A tryptophan on a helix of the target, the blue-light-activated protein from Achromobacter, is the landmark of this binding site. Near it lie leucines, acidic side chains and a proline-rich stretch. The design facing it is an 81-residue minibinder.

Target sequence: MPRIQAPAGAPPVLVVDDDPDARWLLATLLTEAGYVVSEASNADDALRRLADRPDIQAMLTDIQMPGTMDGFELAMRVNRQSPEIAVLLTSGREHPDANALPAGMKFLLKPWAPAEMLDQLELLLNGKQGAA

Starting binder: QRFSPEDLALALALLDIDPEELARVSSPEALRELARRFYRAADELERQNPGSRRSRRLLRVFWRAVLAMLRYAREAQAAAQ

Here is the predicted structure of the unmutated complex.
């Protein structure tokens, strides 16, 4: 499998999506690009994974998820509690708050090309490291 | 989101995938290889007209169809077990 874009150091990342096929596809793309991938099916599972793996550097989450909180609420909690974690929010719909996201967060409207998503993730991770 | 049969047929044509080939995907390795074909095709679609409304429309149909094909392949695999 050719690597599309692999940042140095194989950063640990978390993929959050309640659709198992979409989650698998994204996890497969990120693994082939050289990331170390953890998966979660809802916001509560995502918070547990983050507690279990404090080395996670980025979270990619779909906004529309059933449960106690949606992906936007999850993203805002993570940004507040662990601002070192980069967050990439994805959605099939425009989101009115997409233009006012905190530093370290980015919104990506579906559909995206794999290279576009990987570029945005790399930019977020480099911005976090550059700010350090 | 659910895909129509028309979206599935369009994606199979864009990917040059024989429907019989899709029905025979039965292992994790075969699914990963199919995913690699999807990745290459999606990037090629975007490369041809970067950021255009036409490219985004095609990508939307493409990704909806990819998820339908993955779901179909996984269901066929489960039925064969």
């Amino acid at each position: 499998m050719p690597r599309i874009q692999a940042p140095a150091g194989a950063p640990p990342v978390l993929v959050v999506d309640d659709d198992p096929d979409a989650r698998w596809l994204l996890a497969t793309l990120l693994t082939e690009a050289g990331y170390v991938v953890s998966e979660a099916s809802n916001a509560d599972d995502a918070l547990r994974r983050l507690a279990d793996r404090p080395d996670i550097q980025a979270m990619l989450t779909d906004i529309q998820m059933p449960g106690t909180m949606d992906g936007f609420e999850l993203a805002m909690r993570v940004n507040r509690q662990s601002p070192e974690i980069a967050v990439l929010l994805t959605s099939g719909r425009e989101h009115p708050d997409a233009n006012a996201l905190p530093a370290g967060m980015k919104f990506l409207l579906k559909p995206w090309a794999p290279a576009e998503m990987l570029d945005q993730l790399e930019l977020l991770l480099n911005g976090k490291q550059g700010a350090a | 989101q659910r895909f129509s049969p028309e979206d599935l047929a369009l994606a199979l044509a864009l990917l040059d995938i024989d429907p019989e080939e899709l029905a025979r995907v039965s292992s994790p390795e075969a699914l990963r290889e199919l995913a690699r074909r999807f990745y290459r095709a999606a990037d090629e679609l975007e490369r041809q007209n970067p950021g255009s409304r036409r490219s985004r429309r095609l990508l939307r149909v493409f990704w909806r169809a990819v998820l339908a094909m993955l779901r179909y392949a996984r269901e066929a695999q489960a039925a064969a077990q």

Every structure and binding outcome here is a prediction, with no experimental measurement behind it. The binder docks through helices 3 and 4, covering the target's W24, L25, P111 and P114 and pairing arginines with its acids. Each mutant is made from, and compared with, the best binder so far, called the parent sequence.

The first mutant carries A42V, D43Q and R71Q. On helix 3, A42 and D43 touch target P114, and D43 also contacts A115 and hydrogen-bonds to its backbone. On helix 4, R71 forms salt bridges with target D19 and D21. The mutations are predicted to render the binder far less potent. No reliable pose emerges, but glutamine may be a poor substitute for aspartate, whose short, charged side chain suits a backbone amide near the start of a helix.

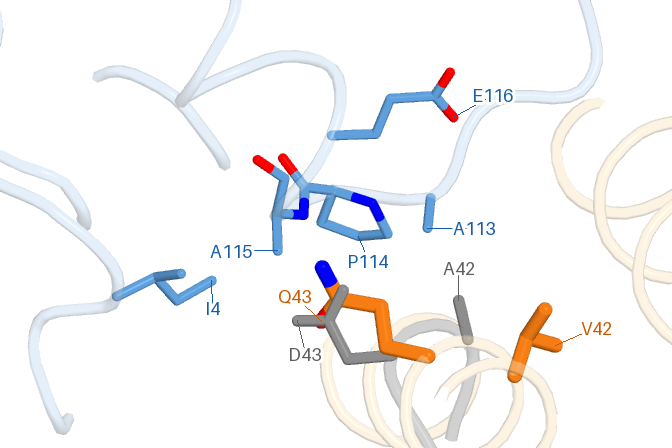
D43Q and A42V, overlaid on the parent's pose near target P114 and A115, with old side chains gray, new ones orange and target residues blue. Each close-up shows one of several predicted models, with close polar atoms joined by dashes; only those that persist from model to model count as bonds in the text.

R36E and L67N change a salt-bridge partner of target E32 and a leucine lying against target D21 and A22. Here the computed call is that binding is sharply down. The docking is uncertain, though an acid facing E32 plausibly repels it, and asparagine offers less nonpolar surface than leucine.

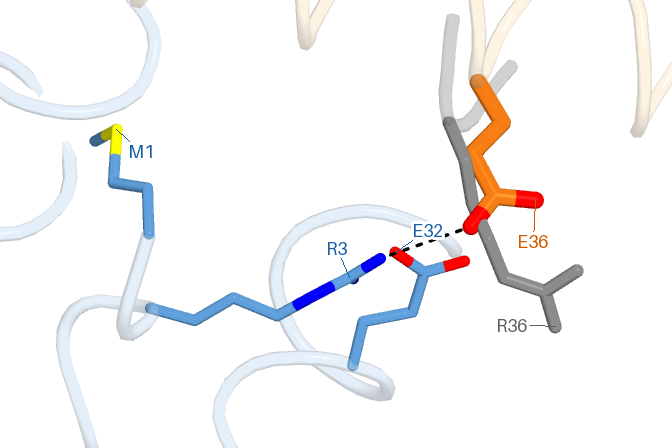
R36E beside target E32.

Next come A35G, R36L, L59F and R74Y, at positions that meet target W24, E32, P111 and D21, respectively. Carrying them, the modelled complex appears far less stable than the parent's. Its contacts cannot be trusted, but removing salt bridges while putting flexible glycine into a helix could explain the loss.

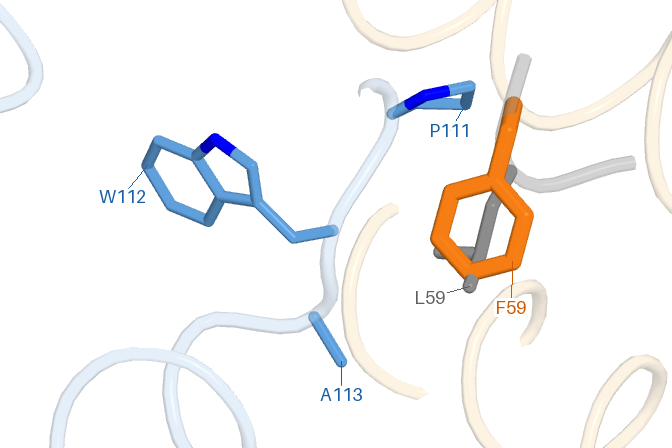
L59F near target P111, W112 and A113.

R32K, R36S and V66I alter residues that rest on target W24, pair with E32 and graze L25, in that order. With them, the predicted association seems to deteriorate. K32 still meets W24 and I66 now presses on L25, but S36 offers E32 only a hydrogen bond. Binder A42 also loses target P114, and R71 its bridge to D21. Weaker charge pairing may outweigh the added packing.

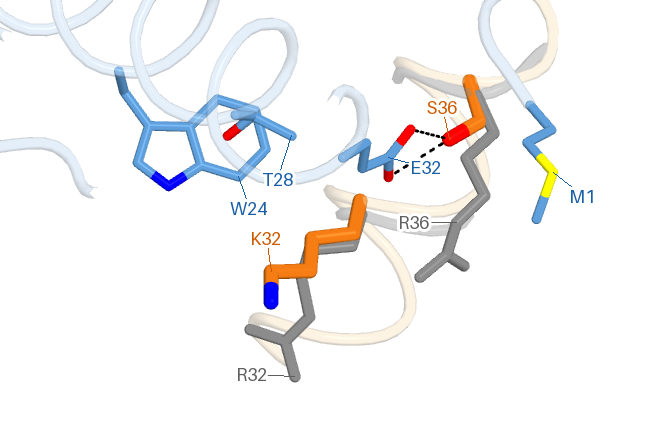
R32K and R36S with target W24, T28 and E32.

R32Y, L67N and R71Y replace the side chains against target W24, against D21 and A22, and bridging D19 and D21. They render the binder far less potent in the prediction, with no dependable pose. Both mutants containing L67N have fared badly, which suggests, without isolating it, that this leucine matters.

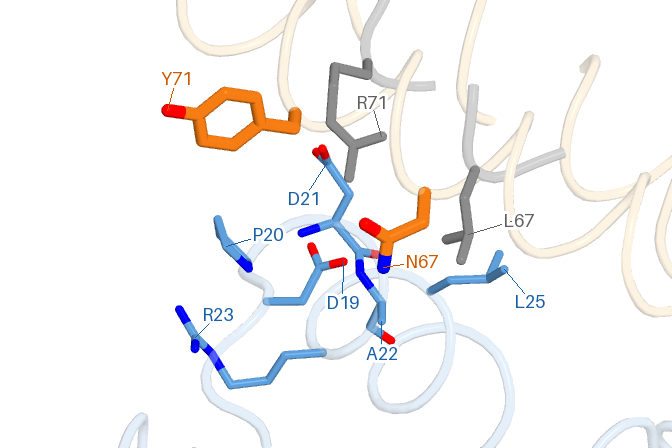
L67N and R71Y, overlaid on the parent's pose near target D19, D21 and A22.

R36Y and D43F put aromatic rings where the binder pairs with target E32 and bonds to the A115 backbone. The predicted call is that binding is down. Where the rings settle is unclear, but tyrosine cannot make the salt bridge, nor phenylalanine the hydrogen bond.

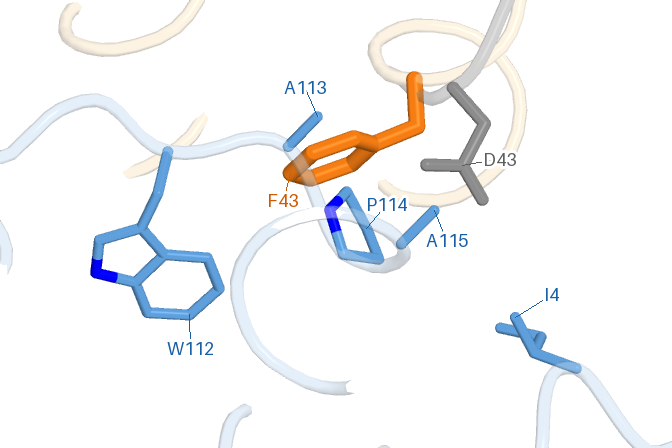
D43F, overlaid on the parent's pose near target P114 and A115.

Another mutant combines D43H, R60E, W63Y and R71K. In the parent, D43 holds the target's A115 backbone, R60 touches P111, and R71 bridges D19 and D21. Binder W63 spans target L25, P111 and P114 and bonds to the W112 backbone. The mutant's computed complex appears much less stable. Without a credible pose the blame cannot be divided, although losing D43 is again a suspect.

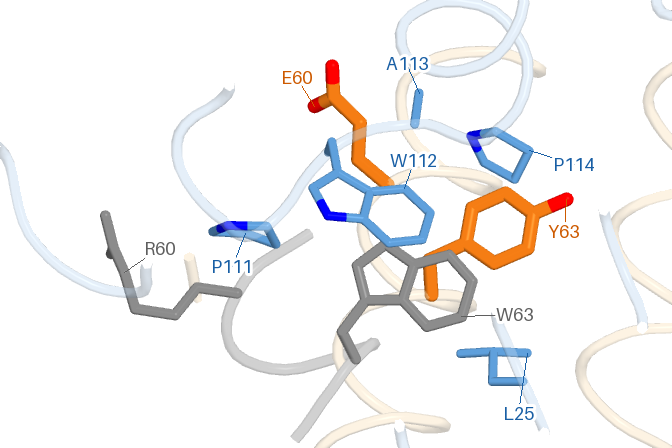
W63Y and R60E near target L25, P111 and W112.

L31W, E46Y, L59M and R71N change contacts with target W24, A113, P111 and the D19/D21 pair, respectively. The predicted association seems to hold, and the parent sequence stays. W31 leaves W24, Y46 keeps A113, M59 reaches both P111 and A113, and N71 makes a backbone hydrogen bond with D21. Binder Y39 and R40 pick up target E32, while A35 and A42 lose their packing. Gains may balance losses, and R71's salt bridges look dispensable in this setting.

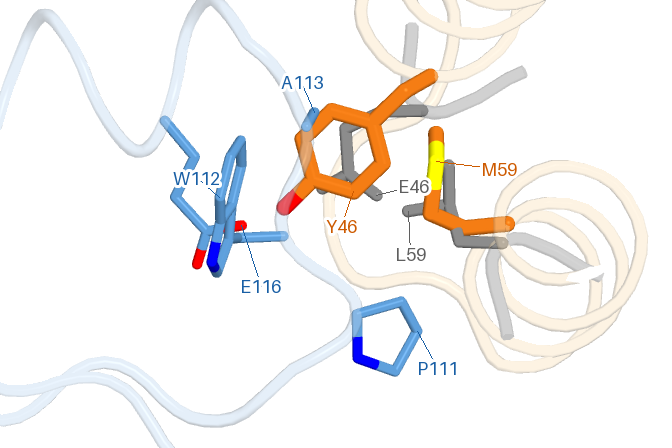
L59M and E46Y beside target P111 and A113.

R56Q, L59F, R71K and R74Y all lie on helix 4, where R56 brushes target P111, L59 rests on it, and R71 and R74 pair with D21. They are expected to render the binder far less potent. No clear geometry explains this, but L59F and R74Y have now shared two large losses, so either may be poorly tolerated.

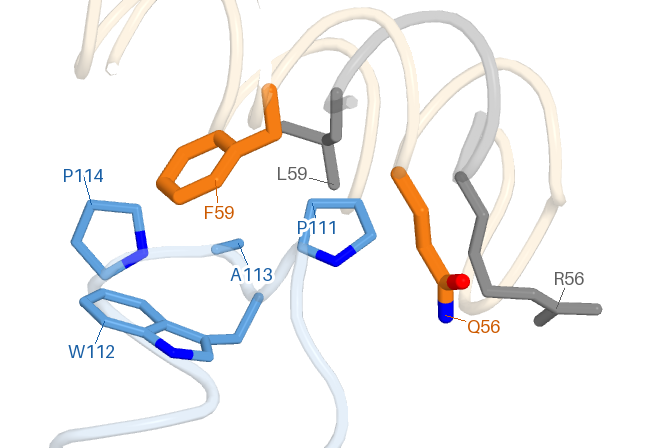
L59F and R56Q, overlaid on the parent's pose near target P111.

Now consider L31E, F38Y, Y39F and W63Y. L31 touches target W24, and F38 has no stable contact. Y39 lies against target L25, L29 and P114, bonding to the backbone of both leucines, while W63 bonds to that of W112. The computed call is that binding is strongly up, and this becomes the parent sequence. E31 keeps W24, Y38 reaches L25, and F39 retains its packing without the hydrogen bonds. Y63 meets target L25, K110 and P111, and binder R56 gains a bond to the P111 backbone. The rings probably fit this nonpolar patch better as a set. No single mutation earns the credit, and W63Y also appeared in a large loss.

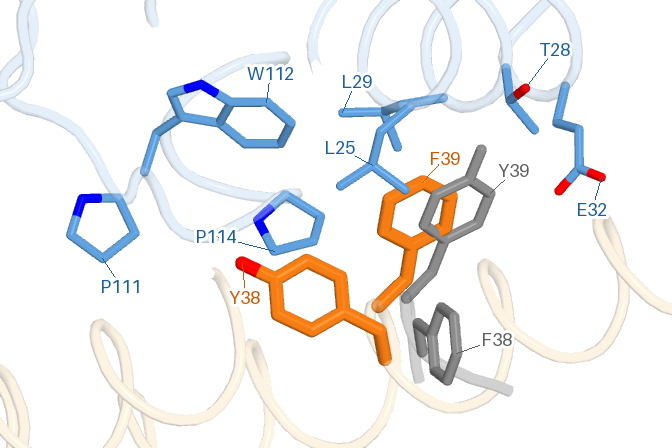
Y39F and F38Y near target L25, L29 and P114.

E31D, A35V, E46D and L59K follow. E31 and A35 sit against target W24, E46 against A113, and L59 against P111. Carrying these mutations, the predicted complex appears far less stable than the new parent's and has no settled pose. Shorter acids may fall short of their partners, valine may crowd W24, and lysine brings charge to a nonpolar contact.

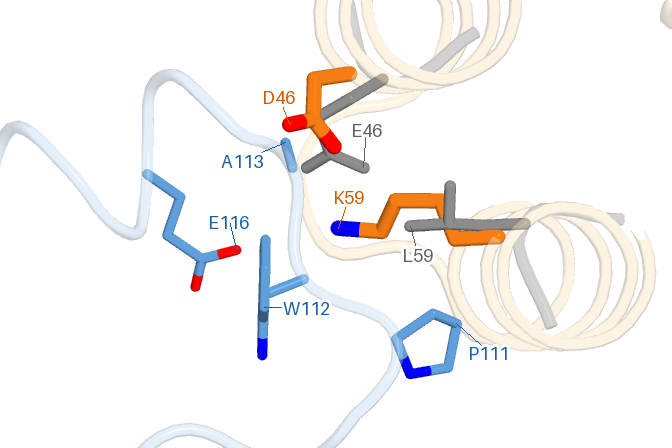
L59K and E46D near target P111 and A113.

F39V shrinks the side chain covering target L25, L29 and P114, while R71F replaces an arginine that now only skims D21. With both, the modelled association seems to deteriorate greatly. The new contacts are unresolved, but since R71 was touching so little, the missing ring at 39 is the likelier cause.

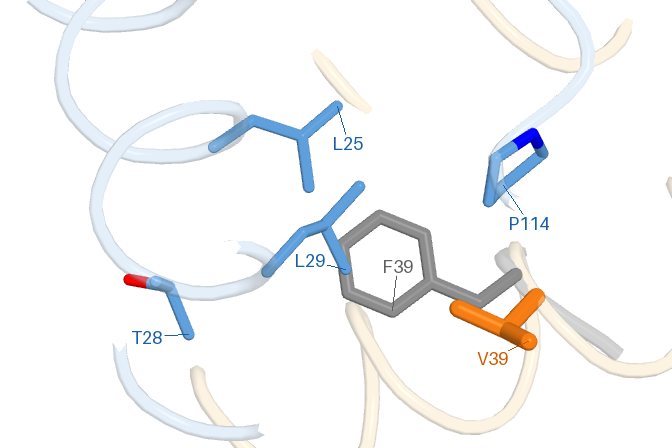
F39V among target L25, T28, L29 and P114.

D43W and R60Y place rings at the contact with target P114 and the A115 backbone, and at the contact with P111. They are predicted to render the binder far less potent, without a convincing pose. Every replacement of D43 has accompanied a loss, always alongside other mutations, so its hydrogen bond is probably valuable.

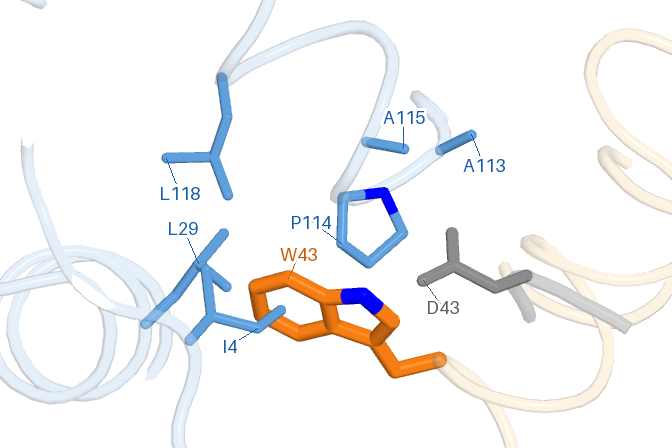
D43W near target P114 and A115.

S52T, in a loop, and F62A, on helix 4, change residues with no lasting target contact. The predicted call is that binding is up, and both join the parent sequence. Neither new residue engages the target, so contacts do not explain the gain.

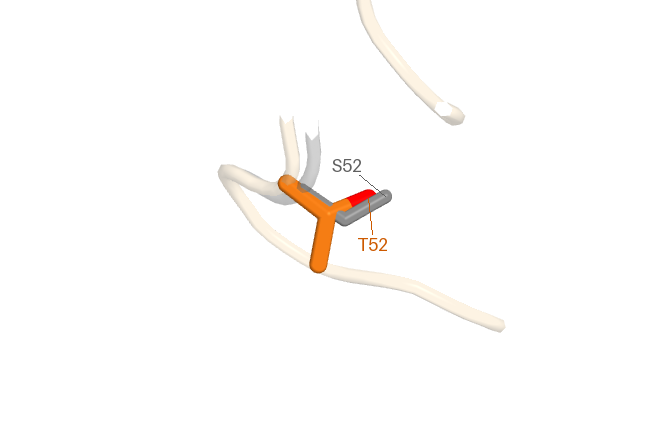
S52T, with no target residue close enough to draw.

F3P in a loop, A30L on helix 3 and A65G on helix 4 likewise alter positions without steady contact. Carrying them, the computed complex appears more stable, and all three are kept. They still make no steady contact, but binder Y38 gains target W112, A42 shifts from P114 to A113, and R36 leaves E32. A small adjustment of the helices may be responsible.

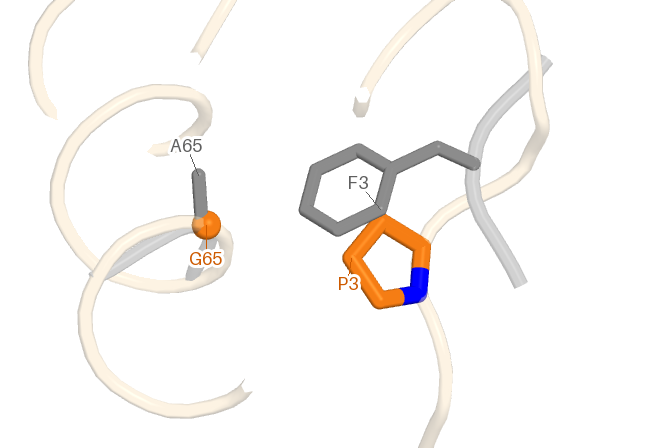
F3P and A65G, with no target residue close enough to draw.

Q48E changes a helix 3 residue that does not engage the target, and L70G removes a side chain resting on target W24. With these, the predicted association seems to hold, and the parent sequence is unchanged. G70 hardly reaches W24, but binder A35, R36 and V66 gain contacts with target T28, E32 and L25, perhaps compensating.

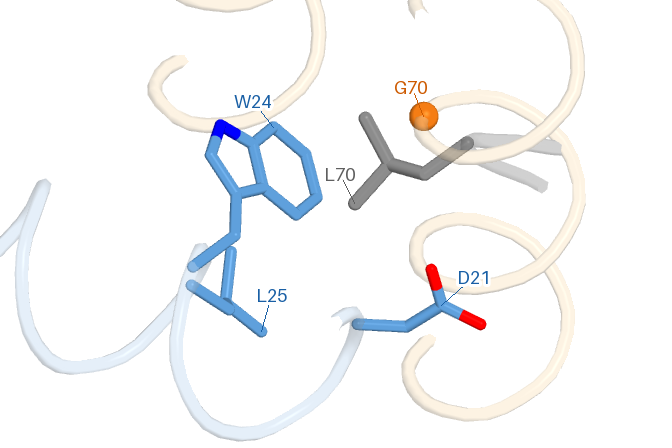
L70G near target D21, W24 and L25.

The best design therefore carries F3P, A30L, L31E, F38Y, Y39F, S52T, F62A, W63Y and A65G. It is predicted to bind far better than the start, with a confidently modelled interface.

Final binder: QRPSPEDLALALALLDIDPEELARVSSPELERELARRYFRAADELERQNPGTRRSRRLLRVAYRGVLAMLRYAREAQAAAQ

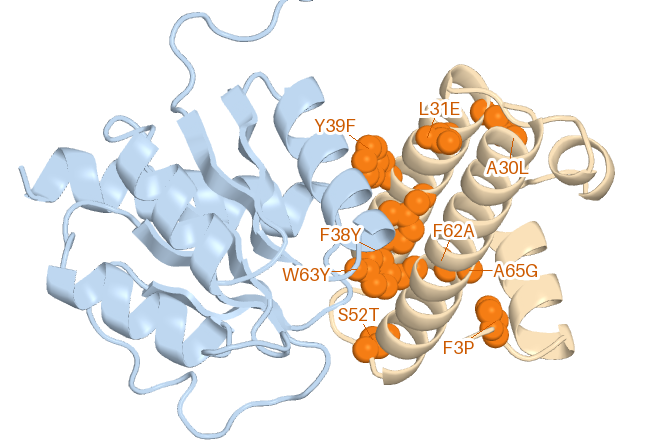
The final complex, with the target pale blue, the binder pale orange and side chains that differ from the start as orange spheres.

The predictions favor an aromatic center, with binder Y38, F39 and Y63 covering target L25 and, between them, L29, P111, W112 and P114. Beside it, they favor a short acid at 43 bonding to the target's A115 backbone, R56 bonding to the backbone of K110 and P111, and a flexible nonpolar side chain at 59 on P111. Along the target helix, binder E31 and a small A35 meet W24, L67 covers D21 and A22, and R71 and R74 pair with D21. Binder positions 70 and 71 allow some latitude, and positions outside the interface are worth varying. Although the evidence comes from combined mutations, the predictions argue against replacing D43, shrinking F39, making L67 polar, or combining L59F with R74Y.